Designing an antibody Fv against a DUF4314 domain-containing protein

How does an antibody grip a surface that is partly oily and partly polar? The site on this target, a DUF4314 domain-containing protein from an Actinomycetes bacterium, lies mostly on strands, with aromatic and aliphatic side chains beside serines, glutamines and positive charges. A binder has to cover the nonpolar groups while offering partners to the polar groups it hides from water. All structures and binding outcomes here are computational estimates, and none has been measured.

Target sequence: MRDEALGNQESSPIPSKGDRIELLSPQTGVRIRGTVFYSDHIQILVKWDSGRSQSLKPAVDRYRIIE

Starting design: VH: QVQLVQSGAEVKKPGASVKVSCKASGYTSTAYLINWVRQAPGQGLEWMGLIFPPADYTNYAQKLQGRVTMTTDTSTSTAYMELRSLRSDDTAVYYCARRDLKTYSAYWGQGTLVTVSS VL: DIQMTQSPSSLSASVGDRVTITCKASQNISDYLGWYQQKPGKAPKRLIYSASTLESGVPSRFSGSGSGTEFTLTISNLQPEDFATYYCQQPYITPYTFGQGTKLEIK

Predicted complex (target, then binder):
Amino acid sequence: MRDEALGNQESSPIPSKGDRIELLSPQTGVRIRGTVFYSDHIQILVKWDSGRSQSLKPAVDRYRIIE
Amino acid sequence: QVQLVQSGAEVKKPGASVKVSCKASGYTSTAYLINWVRQAPGQGLEWMGLIFPPADYTNYAQKLQGRVTMTTDTSTSTAYMELRSLRSDDTAVYYCARRDLKTYSAYWGQGTLVTVSS
Amino acid sequence: DIQMTQSPSSLSASVGDRVTITCKASQNISDYLGWYQQKPGKAPKRLIYSASTLESGVPSRFSGSGSGTEFTLTISNLQPEDFATYYCQQPYITPYTFGQGTKLEIK
Repeated sequence: MRDEALGNQESSPIPSKGDRIELLSPQTGVRIRGTVFYSDHIQILVKWDSGRSQSLKPAVDRYRIIE
Repeated sequence: QVQLVQSGAEVKKPGASVKVSCKASGYTSTAYLINWVRQAPGQGLEWMGLIFPPADYTNYAQKLQGRVTMTTDTSTSTAYMELRSLRSDDTAVYYCARRDLKTYSAYWGQGTLVTVSS
Repeated sequence: DIQMTQSPSSLSASVGDRVTITCKASQNISDYLGWYQQKPGKAPKRLIYSASTLESGVPSRFSGSGSGTEFTLTISNLQPEDFATYYCQQPYITPYTFGQGTKLEIK
């Protein structure tokens, strides 16, 4: 149900803190999953299961909410 | 006006621990990241880690994993960075740097010199 | 980890000059790049965030450009107070790495 990935200019959904998200890594081509620890309309901060944290922008980054 | 004031300089022996404090004053939002950055004498800036107090979330540089702990006391607006098992190459100026996530404002503490010598 | 490589490592210039410092990321970091100025004995000061957005109170002779992997800090009409070391940093993916620095010397 929450598989809405944006392919171009449409914004990604805005998750809530604690939501799980999935992103196709542009560097590795591998899907990665993490937990959101901050979100607003401009900026999402996620801790990936690998342990790294990343900044995402709903306006440009493509991810989907999985929980 | 937001200010970050760090604890004073410290001299330590190898094997000891140090805990640097960073107190914020002035009104700020509740959504902020605190980064810790160090600079060895004559060297560049090295990111050590961050803490996001609202979620009690931390992320540490891999080379420091297991030796560093970052904490906050929100009631006093103070962040702490503890580095254990000190070595001589831990001699550096340690900075706290705060980034407000909503306004994007950035603030740096004045730095704390930690000298590790036998 | 994302490596940030600055060039040049040092440069000398005269008051009034226009100088350019380049920062290259080992992978795409979008516009997540900050430029910092550090004078001896002082904490770094952020000049630019999001690659091109000037901090409040920073003179307009400072400008930033770029996205993706290549970024540029330009200082026009160089002033004596611009003598400092400059760092780029990516706050995109942890560890939030810095470039190695560029020392700008007057003359």

Binder residues are marked HC (heavy chain) or LC (light chain), and unmarked residues are the target's. Numbering is sequential along each chain. In the starting model, the HC loops cover Phe37, Tyr38 and Leu45, the third LC loop hydrogen-bonds along the strand from Arg52 to Ser55, and LC aspartates pair with Arg52 and Lys57. Each step is compared with the parent sequence, meaning the best design so far.

Step 1. What does HC L33I do in the first heavy-chain loop?

Result: It is expected to hurt, and the parent sequence stays. Both leucine and isoleucine rest against target Leu45, so the contacts do not explain the difference. Branching closer to the backbone may fit less comfortably.

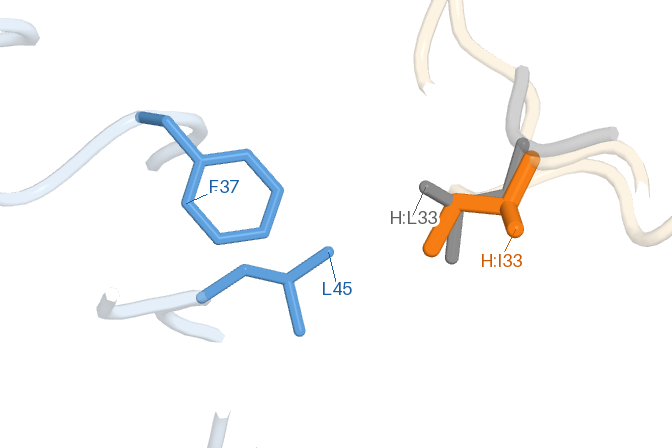
HC L33I, with the old side chain in gray, the new one in orange and target Phe37 and Leu45 in blue. Only one of the repeated predictions is pictured each time, with dashes for its possible hydrogen bonds; the discussion ignores those that don't recur across predictions.

Step 2. What happens with HC Y57T, in the second heavy-chain loop?

Result: This mutation is expected to help and enters the parent sequence. Tyrosine lies against target Phe37 and Lys47 and hydrogen-bonds to Ser53, whereas threonine keeps only the Phe37 contact. The smaller residue may let the loop settle more easily, outweighing the lost interactions.

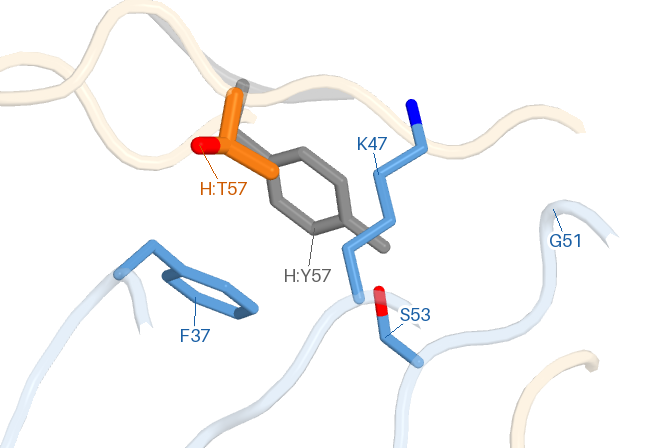
HC Y57T with target Phe37, Lys47, Gly51 and Ser53.

Step 3. How does HC A31D/Y104R fare, changing the first and third heavy-chain loops?

Result: The pair is expected to help, so both are carried forward. HC Asp31 leans on target Tyr38 as alanine did. HC Tyr104 grazed Ile42 and Gln43, and arginine grazes only Ile42. Elsewhere, HC Ala55 comes to rest on Phe37. That added nonpolar contact may contribute, but neither mutation can be credited separately.

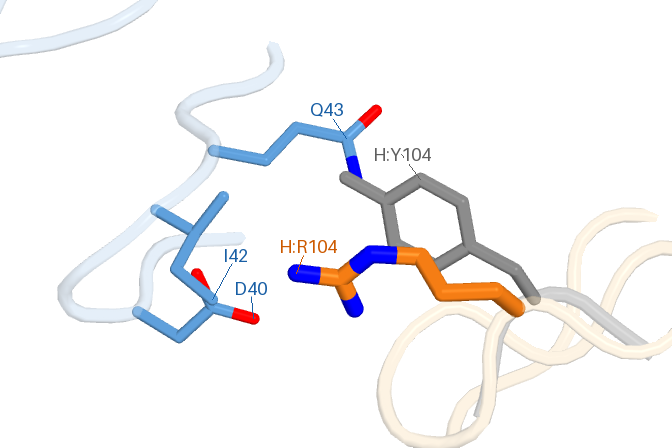
HC Y104R with target Asp40, Ile42 and Gln43.

Step 4. What about HC R104S together with LC Y92L, in the third light-chain loop?

Result: The combination is expected to help and becomes the parent sequence. HC Ser104 has no stable hold on the target. LC Leu92 keeps the backbone hydrogen bond with Ser55 but gives up tyrosine's packing and hydrogen bond with Gln54. LC Gln27 also leaves target Gln27, and LC Pro91 loses its backbone bond to Ser55. These losses do not explain the improvement.

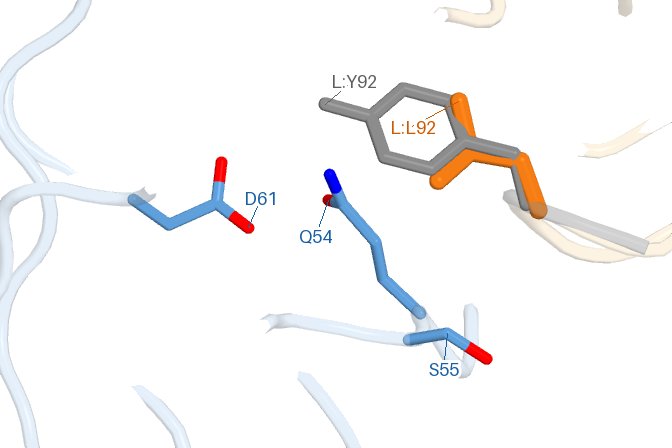
LC Y92L with target Gln54, Ser55 and Asp61.

Step 5. Does LC T94S, which removes a methyl group beside the target strand, make a difference?

Result: It is expected to hurt and is dropped. Serine preserves the hydrogen bonds to target Arg52 and Ser53 but no longer packs against Ser53. LC Tyr96 gains hydrogen bonds to Ser53 without making up the loss, suggesting that the close fit of threonine's methyl group matters.

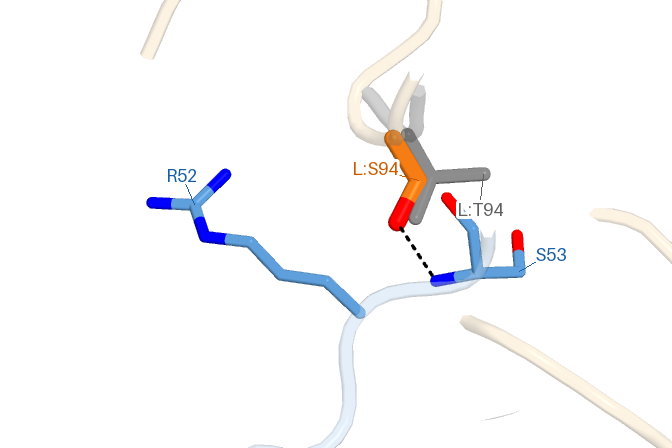
LC T94S with target Arg52 and Ser53.

Step 6. What follows from LC P91T, in the same loop?

Result: Little change is expected, and the parent sequence keeps proline. Either residue only brushes target Ser55, although neighboring LC Leu92 now packs against Gln54. The rigid proline ring appears to be dispensable here.

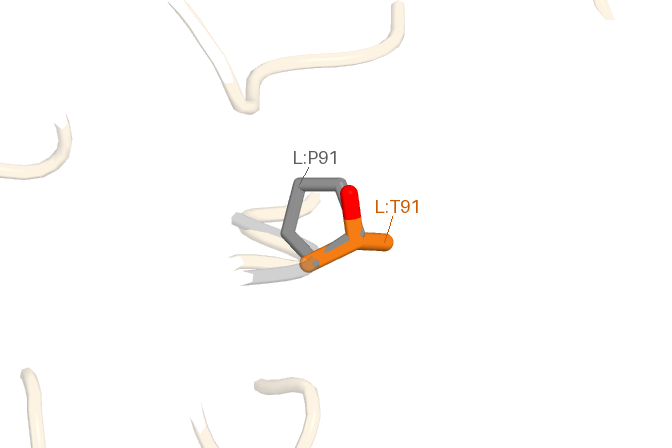
LC P91T, with no target residue near enough to be drawn.

Step 7. How does the design respond to HC T57Y with LC P95N?

Result: Together they are expected to hurt badly, and neither is kept. In the parent sequence, HC Thr57 sits against target Phe37 and LC Pro95 grazes Arg52. The variant cannot be placed reliably on the target, so its contacts are unknown. Tyrosine was already the poorer option in step 2, and losing proline may loosen the LC loop, but their shares cannot be separated.

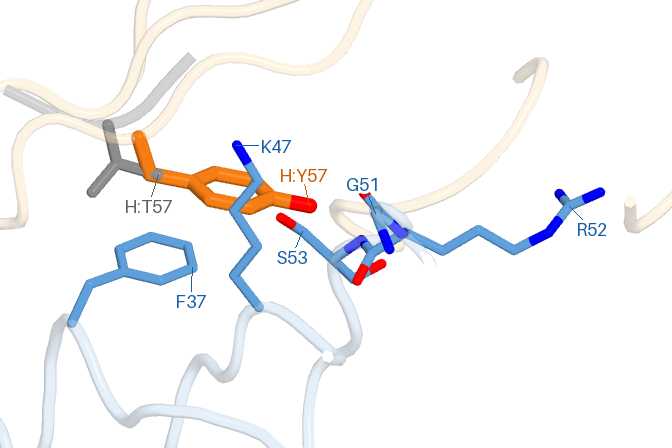
HC T57Y, laid onto the earlier design's pose, with target Phe37, Lys47, Gly51, Arg52 and Ser53.

Step 8. What is the effect of HC A55S/S104R?

Result: The pair is expected to be about neutral, so the parent sequence stands. The more polar HC Ser55 only skims target Phe37, where alanine packed against it. Neither serine nor arginine at HC 104 makes a lasting contact. Both positions seem to tolerate these swaps, unless opposing effects cancel.

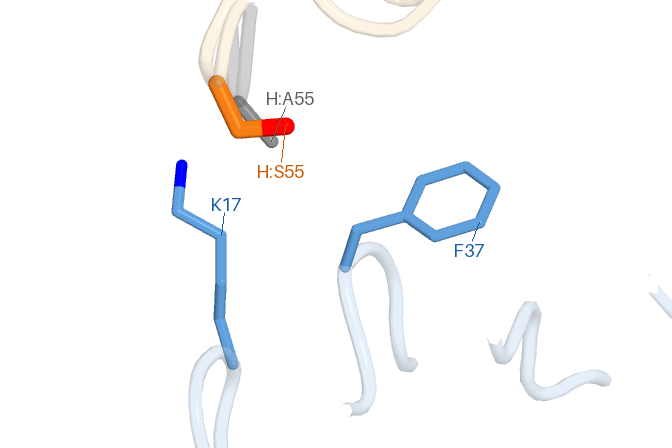
HC A55S with target Lys17 and Phe37.

Step 9. What do HC L101V and LC L92F do, in the third loop of each chain?

Result: They are expected to hurt and are set aside. HC Val101 retains contact with target Tyr38 and the backbone bond to Gln43, but falls short of Leu45. LC Phe92 keeps the Ser55 backbone bond and adds packing on Gln54, while LC Gln27 meets target Gln27 again. Reduced coverage of Leu45 is a plausible cost, though it is not isolated.

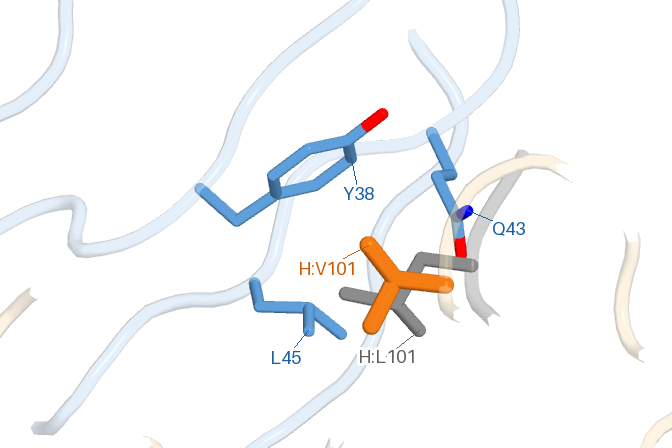
HC L101V with target Tyr38, Gln43 and Leu45.

Step 10. What if LC T94Y places an aromatic ring beside the target strand?

Result: This is expected to hurt severely, and threonine stays. LC Thr94 fits against target Ser53 and hydrogen-bonds to both Arg52 and Ser53, while the tyrosine variant has no trustworthy bound arrangement. The ring is probably too large where the backbones approach so closely. Taken with step 5, this suggests a narrow size preference.

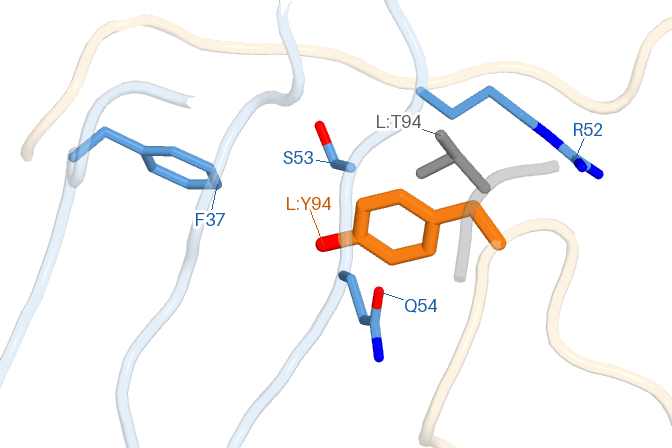
LC T94Y with target Phe37, Arg52, Ser53 and Gln54.

Step 11. How does HC D31P work out alongside LC L92Y?

Result: The parent sequence is retained, as this pair is expected to hurt. HC Pro31 contacts target Tyr38 as aspartate did. LC Tyr92 keeps the Ser55 backbone bond and recovers its hydrogen bond to Gln54, and LC Gln27 touches target Gln27. However, HC Ala55 comes away from Phe37. A shift in how the heavy chain sits may be responsible, and either mutation could cause it.

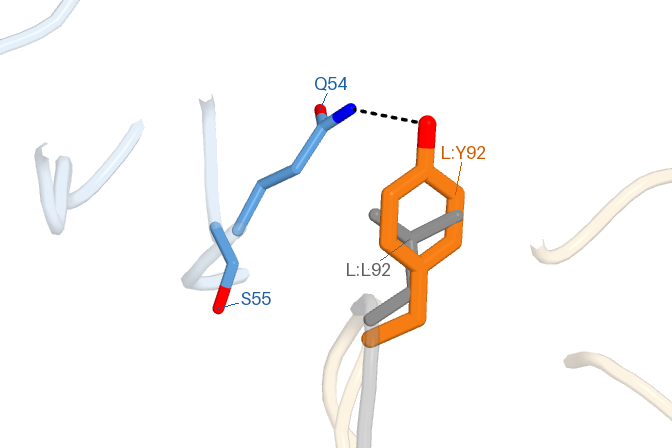
LC L92Y with target Gln54 and Ser55.

Step 12. What comes of HC F52V/T58S, both in the second heavy-chain loop?

Result: These mutations are expected to hurt and are discarded. HC Phe52 spans target Phe37 and Tyr38, but valine reaches only Phe37. HC Ser58 preserves threonine's backbone bond to Lys47. Nearby, HC Ala55 loses Phe37 and HC Asn59 loses its hydrogen bond to Ser53. The large ring may support the whole loop's fit, although the other mutation could also contribute.

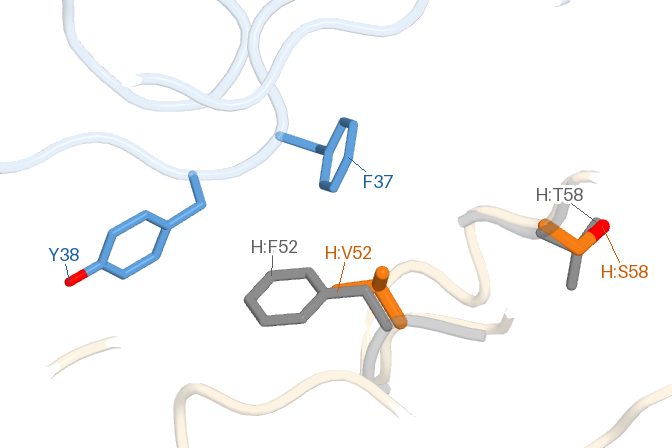
HC F52V/T58S with target Phe37 and Tyr38.

Step 13. Does HC K102L, trading a charge for a nonpolar side chain in the third loop, matter?

Result: It is expected neither to help nor to hurt appreciably, and lysine stays. Lysine lightly touches target Tyr38, and leucine just reaches Tyr38 and Asp40. The position is probably too peripheral for extra hydrophobicity to pay.

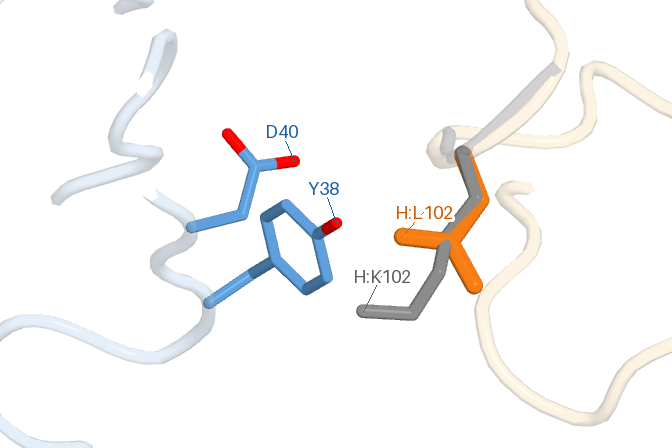
HC K102L with target Tyr38 and Asp40.

Step 14. What happens when HC L101A and LC I93V shorten a side chain on each chain?

Result: The trimming is expected to hurt and is not adopted. LC Val93 lies against target Arg52 and Gln54, as isoleucine does. HC Ala101 keeps Tyr38 and the backbone bond to Gln43 but loses Leu45. The echo of step 9 suggests that leucine's reach matters, though again a second mutation is present.

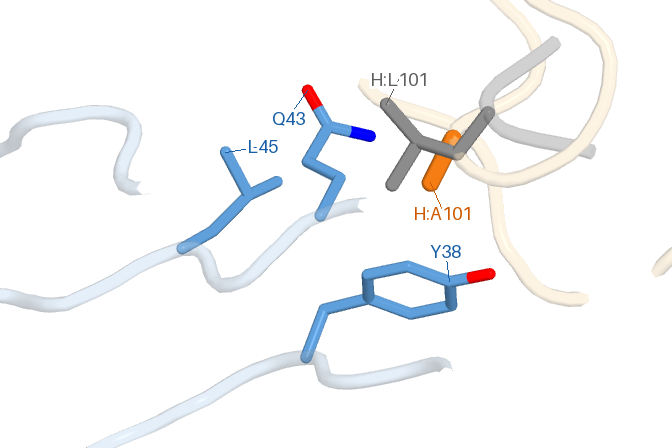
HC L101A with target Tyr38, Gln43 and Leu45.

Step 15. How does HC A55W/L101H fare, with a ring at each position?

Result: It is expected to hurt greatly, leaving the parent sequence unchanged. HC Ala55 normally meets target Phe37, and HC Leu101 covers Tyr38 and Leu45, but the variant yields no dependable model of the complex. Tryptophan may crowd the interface, and polar histidine may suit the oily patch poorly.

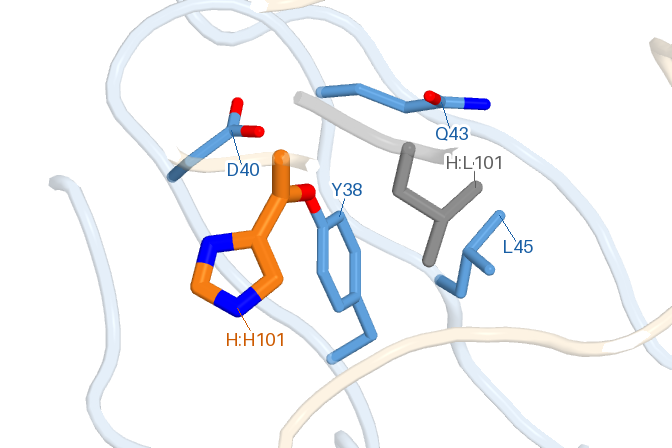
HC L101H with target Tyr38, Asp40, Gln43 and Leu45.

Which design comes out best? It is the one from step 4, carrying HC A31D/Y57T/Y104S and LC Y92L. It is predicted to bind far better than the start, with a confidently modelled interface.

Final design: VH: QVQLVQSGAEVKKPGASVKVSCKASGYTSTDYLINWVRQAPGQGLEWMGLIFPPADTTNYAQKLQGRVTMTTDTSTSTAYMELRSLRSDDTAVYYCARRDLKTSSAYWGQGTLVTVSS VL: DIQMTQSPSSLSASVGDRVTITCKASQNISDYLGWYQQKPGKAPKRLIYSASTLESGVPSRFSGSGSGTEFTLTISNLQPEDFATYYCQQPLITPYTFGQGTKLEIK

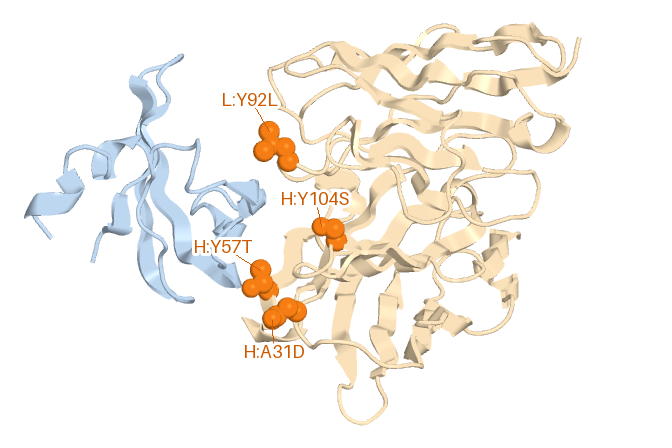
The final complex, with the target in pale blue, the binder in pale orange and side chains that differ from the start as orange spheres.

What does this target want from a binder? The predictions favor nonpolar cover for Phe37, Tyr38 and Leu45: an aromatic ring at HC 52, leucines at HC 33 and HC 101, and compact residues at HC 55 and HC 57. Along the polar strand, they favor backbone pairing by LC Leu92 and LC Thr94, with LC Ile93 against Arg52 and Gln54. HC Asp31, HC Ser104 and LC Leu92 belong to the favored design, but their individual worth is unresolved. The model also retains hydrogen bonds from HC Asn59, packing by LC Tyr32, and salt bridges from LC Asp1 to Arg52 and LC Asp31 to Lys57, all untested by mutation.

The predictions argue most directly against isoleucine at HC 33, tyrosine at HC 57, and serine or especially tyrosine at LC 94. Paired mutations also caution against shrinking HC Phe52 or HC Leu101, putting bulk at HC 55 or histidine at HC 101, and replacing LC Pro95. Overall, they favor side chains sized to the available space over ones that merely add contacts.